Target, an anti-sigma factor antagonist from the PVC group of bacteria: MEVDVADRRNDNSLTVTSRPQGQAMVVTPVGDVDLTASPLLRQELKKVQGARPGRIIVDLGQVGYMDSSGLATLVEAMQQARKTGARIVLCALTSRVRSIIEIARLDSVFVIAGTVDESLTA

Starting nanobody (VHH): EVQLVESGGGLVQPGGSLRLSCAASGFTFDFGFYSWVRQAPGKGLEWIGRIFLSGFTIYNPSLQSLVTISRDNSKNTLYLQMNSLRAEDTATYYCARDDIGRSGHDYWGQGTTVTVSS

Here is the predicted structure of the unmutated complex.
């Protein structure tokens, strides 16, 4: 009897969209940002940054979990923003994601706001 | 799986400099980030700093002026440059890979001992 190898169907449950708001681009991941899903977030951030916006807002309000790969993706985006003179703001952190950022000691490195509206001027 | 081996420790005079190395292997899931940590005899662990795959670094503010962390991706090796060493910098120095978000998966090296003799 052949045993079918389990399909990795859940590795793409993350969706990432972006939209303009004011002078900023708001990037909205929905779902978990882990090893298999973080390339989707990286790809959308690269696309948004290629348009050279002055401000990028990452709305993390629908992200319940993030691991080291997700954090690395956000750090990469921050480094790119610094190179281009853009500002990047993370907002609406869930309690789990906030804890993960604090454990990584990135809470003083990122600009963090409570909401998208607050991020427009943060 | 993941193995971390520190080297470069030894005896150094106060005011001297030393560069420690951490050779990393077994990167089946190489998306973590790396820390240098030290433990003086009879003391707790003291975090020195962290480096990401991209080369971005953050430091313990109390040590930031004394240390520089870097990496050579072609050799999978991390470095800790320490300057102006004092007796209180005597410690065992560890590199660690932090796999945040995965339960029970912190990887540590065996450590390398630095002795700063007065």
């Amino acid at each position: 009897m052949e045993v079918d190898v389990a399909d990795r169907r859940n590795d793409n449950s993350l969706t990432v969209t972006s939209r303009p708001q004011g002078q900023a681009m708001v990037v909205t991941p929905v779902g978990d940002v882990d090893l298999t899903a973080s390339p989707l977030l990286r790809q959308e951030l690269k696309k948004v940054q290629g348009a050279r916006p002055g401000r990028i807002i990452v709305d993390l309000g629908q992200v319940g979990y993030m691991d080291s790969s997700g954090l690395a993706t956000l750090v990469e985006a921050m480094q790119q923003a610094r190179k281009t003179g853009a500002r990047i703001v993370l907002c609406a952190l869930t309690s789990r994601v906030r804890s993960i950022i604090e454990i990584a000691r990135l809470d003083s490195v990122f600009v963090i706001a409570g909401t998208v509206d607050e991020s427009l001027t943060a | 799986e993941v193995q971390l081996v520190e080297s470069g420790g030894g005896l150094v005079q106060p005011g001297g400099s030393l560069r420690l190395s951490c050779a990393a292997s077994g990167f089946t899931f190489d998306f973590g980030f790396y820390s240098w940590v030290r433990q003086a005899p009879g003391k707790g662990l003291e975090w020195i700093g962290r480096i990401f795959l991209s080369g971005f670094t953050i430091y313990n503010p109390s040590l930031q002026s004394l240390v520089t962390i870097s990496r050579d991706n072609s050799k999978n090796t991390l470095y800790l440059q320490m300057n102006s060493l004092r007796a209180e910098d005597t410690a065992t120095y560890y590199c660690a890979r932090d796999d945040i978000g995965r339960s029970g998966h912190d990887y540590w090296g065996q450590g390398t001992t630095v002795t700063v003799s007065s």

The site in question was mostly helical, with nonpolar target residues L71, A72, V75, M78 and A104 alongside polar R42, S68, Q79 and R96. Target loops added Y65, M66, D67, R105, L106 and V109. Numbering is sequential along each chain, with no antibody scheme. All structures and binding changes here were computed, and none was measured in the lab.

The first candidate was R102K in CDR3. The starting nanobody had no reliable placement on the target, so the arginine's partners were unknown. The R102K form was predicted to grip the target about as tightly as the original. Its placement was also uncertain, and this charge-preserving mutation was not kept.

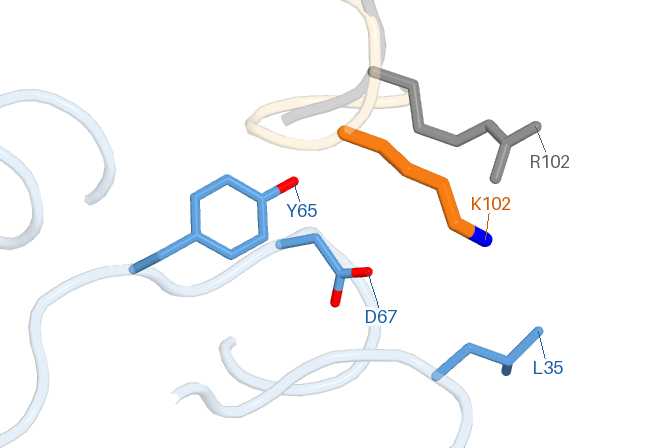
R102K near target L35, Y65 and D67, with the old side chain in gray, the new one in orange and target residues in blue. Only one of the repeated predictions is pictured each time, with dashes for its possible hydrogen bonds; the description keeps to bonds found in a majority of the models.

F31V/F33R replaced two CDR1 aromatics, neither with assignable contacts. Its modelled effect on binding was unfavorable, and the pose stayed unresolved. Losing aromatic surface may have hurt, but the two mutations could not be judged separately.

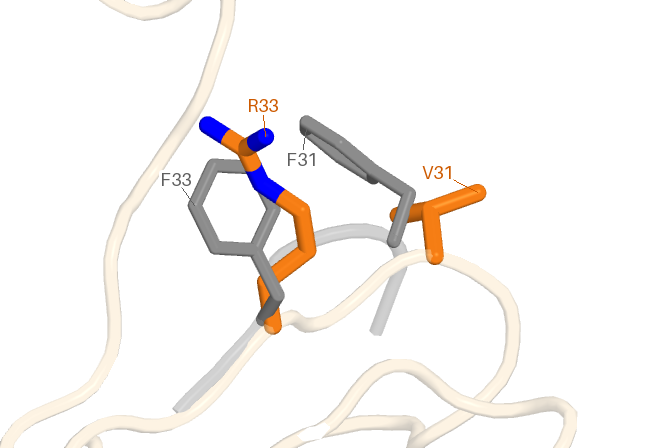
F31V/F33R, with the old binder laid onto the new pose and no target residue near enough to draw.

S54D put a negative charge in place of a CDR2 serine whose partners were likewise unknown. Computationally, this binder bound less well than the starting design. There was still no dependable pose to explain why.

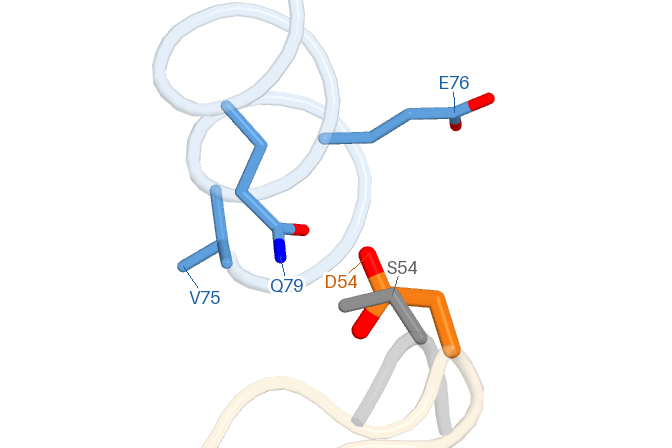
S54D near target V75, E76 and Q79.

F31Y/D98E added a hydroxyl in CDR1 and lengthened an acidic side chain in CDR3, again at positions without defined contacts. The model indicated improved binding, making this the best design so far. A credible pose emerged, with Y31 against target L35 and E98 just grazing target S68. Tyrosine may suit a partly polar surface, though neither mutation was tested alone. Both were carried forward.

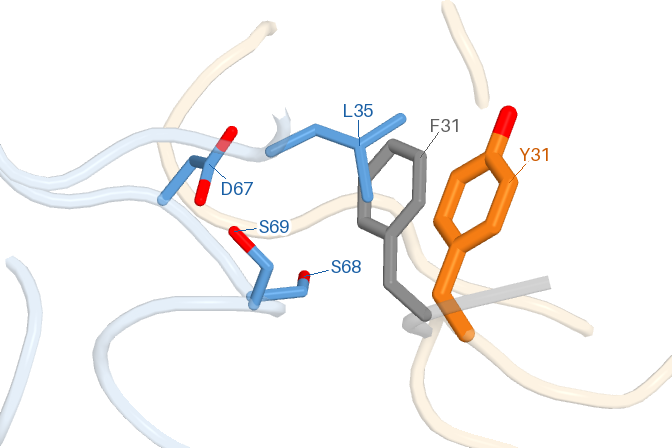
F31Y near target L35, D67, S68 and S69.

G101Q changed a CDR3 glycine whose backbone hydrogen-bonded to target Y65. Under this mutation, predicted affinity moved upward, and it was kept. Q101 lay against Y65 and hydrogen-bonded to the target's M66 backbone. Binder Y31 gained packing and a hydrogen bond with target R42, and binder I58 met target L106, although binder I100 lost a backbone hydrogen bond with target S68. Glutamine probably helped by offering both a stem for packing and a polar tip.

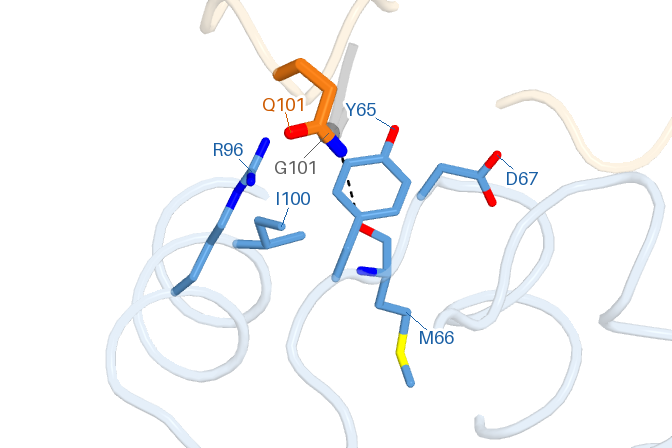
G101Q near target Y65, M66, D67, R96 and I100.

G32A added a methyl group to a CDR1 residue that only brushed target S68. Due to this mutation, the modelled interaction was reinforced, and A32 stayed in. The alanine made the same marginal contact, so the contacts did not explain the gain. It may have made the loop less flexible.

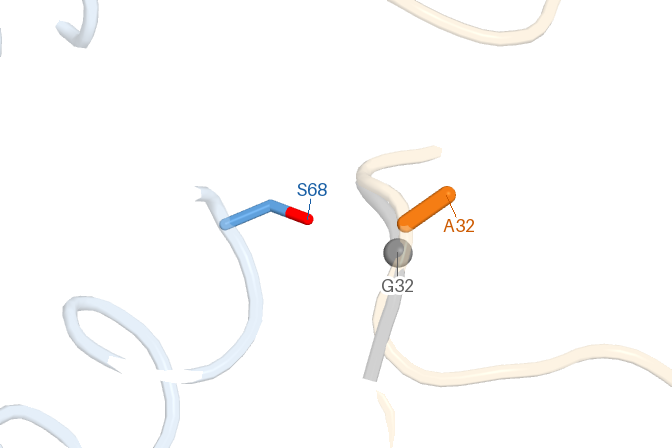
G32A near target S68.

I100V shortened the binder's CDR3 isoleucine, which rested on target S68. The I100V form was predicted to grip far less tightly than the best design so far. Valine still reached S68, and binder Y31 and S103 even gained packing with target L35 and I103, respectively. The contacts gave no clear cause, though the smaller side chain may have left a gap.

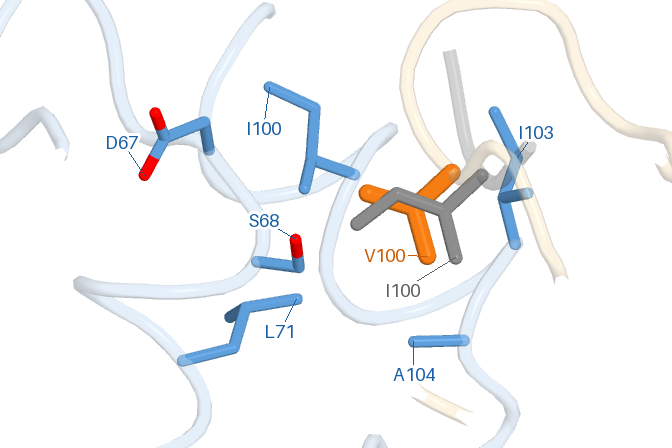
Binder I100V near target D67, S68, L71, I100, I103 and A104.

R50W/F56Y altered two CDR2 residues. R50 had leaned on target A104 and hydrogen-bonded to its backbone, while F56 had covered target V75, M78, Q79 and V109. The predicted effect was strongly unfavorable, and the binder could no longer be placed reliably. Tryptophan may have broken the backbone bond, or the tyrosine hydroxyl may have fitted poorly in a largely nonpolar patch.

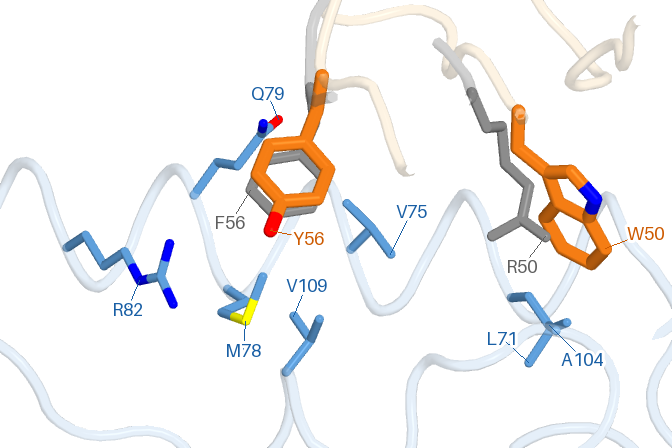
R50W/F56Y near target L71, V75, M78, Q79, R82, A104 and V109.

G55E replaced a CDR2 glycine that had no consistent contact with the target. In the calculation, this candidate bound less well than the best design so far. Glutamate found no steady partner either, so the cause may have been internal, such as a turn needing glycine's backbone freedom.

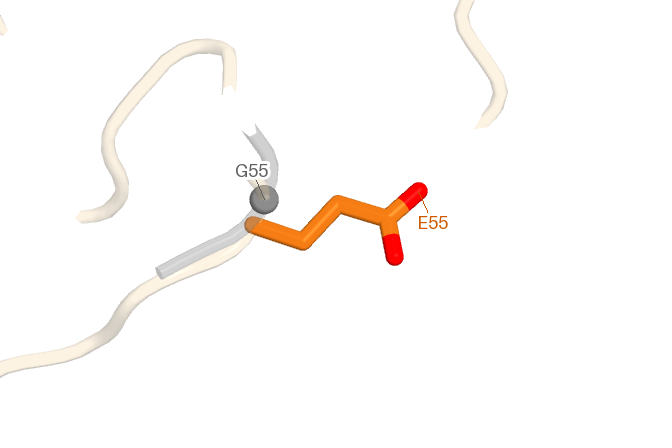
G55E, with no target residue near enough to draw.

Q101Y removed the glutamine that lay along target Y65 and hydrogen-bonded to both it and the M66 backbone. The model reported severely impaired binding. Tyrosine still touched Y65 but made neither bond, and binder Y31 traded target R42 for L35. Aromatic packing apparently could not replace the amide's polar contacts.

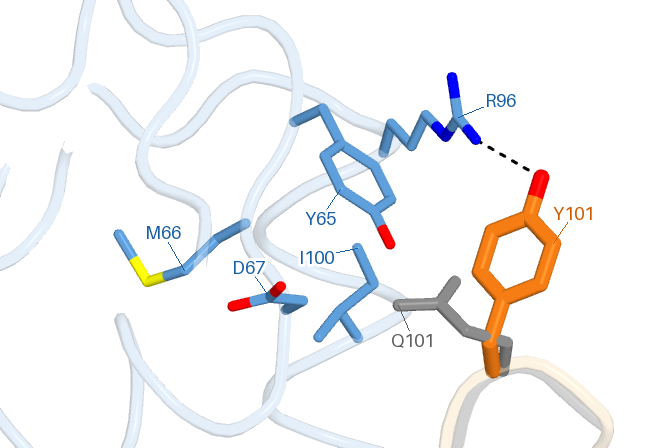
Q101Y near target Y65, M66, D67, R96 and I100.

S103G removed the side chain of a CDR3 serine that skimmed target I103. With this mutation, computed affinity rose, giving a new best design so far. Glycine also only skimmed I103, but elsewhere binder F33 reached target A104, binder I100 reached target L71, and Q101 hydrogen-bonded to target R96. Q101's hydrogen bond to target Y65 and binder F52's contact with target A72 were lost. Glycine may have let CDR3 settle more snugly.

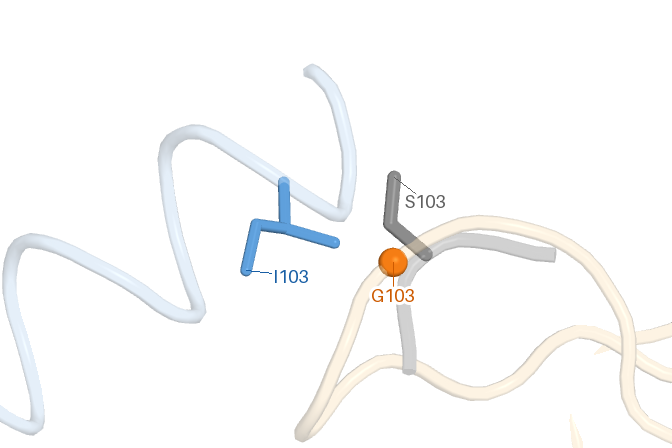
S103G near target I103.

F52W enlarged a CDR2 ring seated on target V75 and L106. Due to this mutation, the predicted interaction was badly undermined. Tryptophan kept L106 but touched target A72 instead of V75. The hydrogen bonds from binder Y31 to target R42 and binder S54 to target Q79 disappeared, F56 lost target V109, and binder R50 came close to the similarly charged target R105. The larger ring probably pushed the interface out of register.

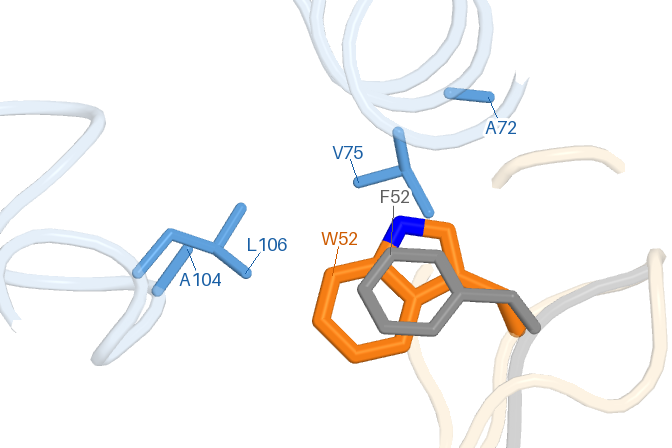
F52W near target A72, V75, A104 and L106.

S54P/Q101L replaced two polar residues. S54 had hydrogen-bonded to target Q79, and Q101 to target R96 and the M66 backbone while lying on Y65. This form was predicted to hold the target far less tightly. Proline hardly reached Q79, leucine made only packing contacts with target Y65 and I100, and binder Y31 again lost its bond to target R42. The missing hydrogen bonds were a plausible cause, though the blame could not be divided between the mutations.

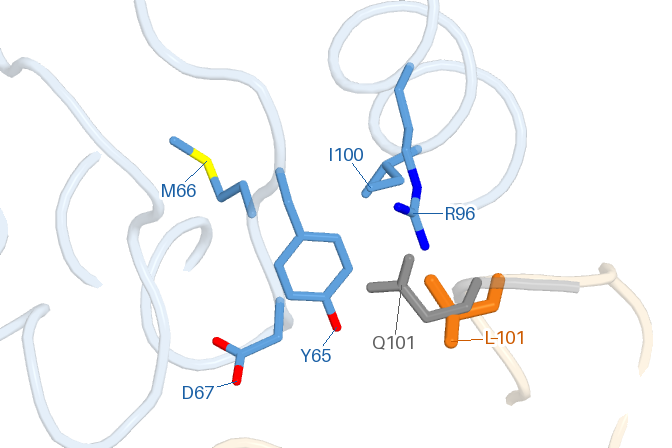
Q101L near target Y65, M66, D67, R96 and I100.

R50F exchanged the arginine that touched target A104 and bonded to its backbone. The computed effect on binding was strongly unfavorable, and no trustworthy pose remained. As in the R50W candidate, a ring had replaced a long, flexible hydrogen-bond donor, suggesting that reaching this backbone mattered.

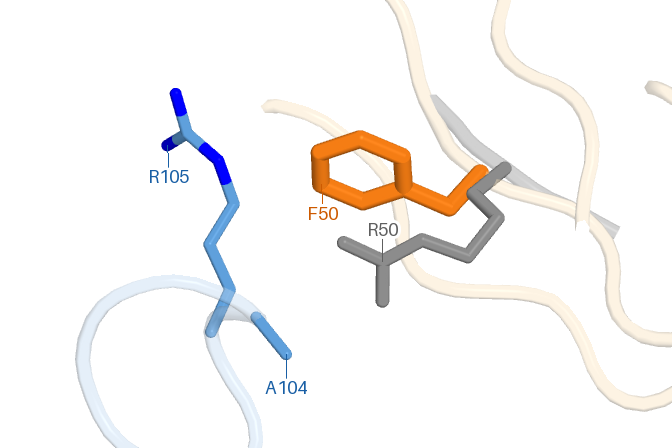
R50F laid onto the earlier design's pose, near target A104 and R105.

I100A cut back the binder isoleucine, which by then contacted target D67, S68 and L71. Computationally, it bound much more poorly than the best design so far. Alanine retained only S68, while binder Y31, F33 and Q101 lost their respective contacts with target A72, A104 and R96. Together with I100V, this suggested that isoleucine's full bulk was needed.

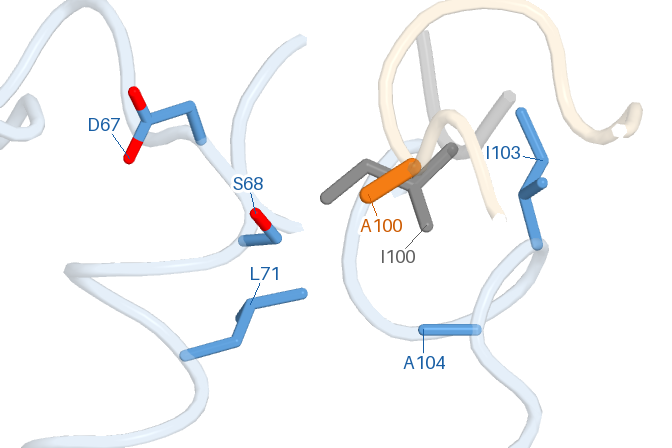
Binder I100A near target D67, S68, L71, I103 and A104.

F56M put a flexible chain in place of the ring covering target V75, M78, Q79 and V109. The model showed impaired binding. Methionine kept the helical contacts but missed V109, so the broad ring probably spanned this patch better.

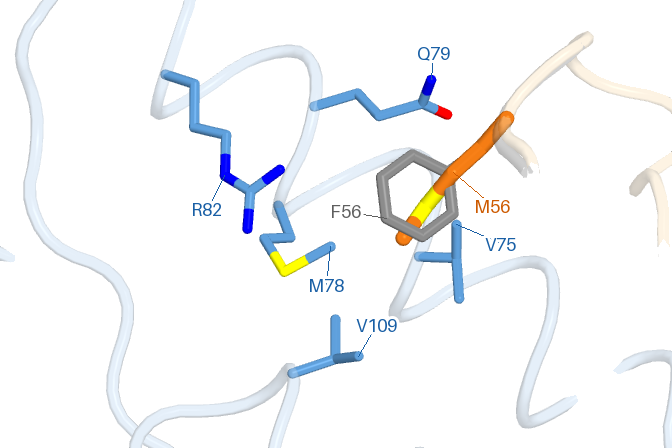
F56M near target V75, M78, Q79, R82 and V109.

The best design overall carried F31Y/G32A/D98E/G101Q/S103G, had a confidently modelled interface, and was predicted to bind far better than the start: EVQLVESGGGLVQPGGSLRLSCAASGFTFDYAFYSWVRQAPGKGLEWIGRIFLSGFTIYNPSLQSLVTISRDNSKNTLYLQMNSLRAEDTATYYCAREDIQRGGHDYWGQGTTVTVSS

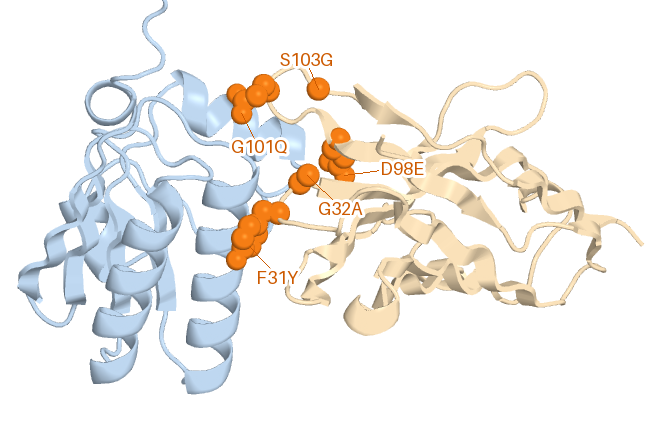
The final complex, with the target in pale blue, the binder in pale orange and side chains that differ from the start as orange spheres.

For this target, the predictions favored closely fitted hydrophobic side chains. In CDR2, F52, F56 and I58 together covered target V75, M78, L106 and V109. Binder F33 and I100 met the target around S68 and L71, and framework W47 rested against target R105.

They also favored polar groups that could reach specific partners: tyrosine at binder position 31 for target R42, arginine at 50 for the A104 backbone, serine at 54 for Q79, and glutamine at 101 for R96 and the M66 backbone. Where direct contact was minimal, small binder residues did best, namely A32, G55 and G103. The changes to avoid were shrinking binder I100, enlarging F52, swapping the F56 ring for methionine, putting acids at 54 or 55, and replacing R50 or Q101 with aromatic or greasy side chains.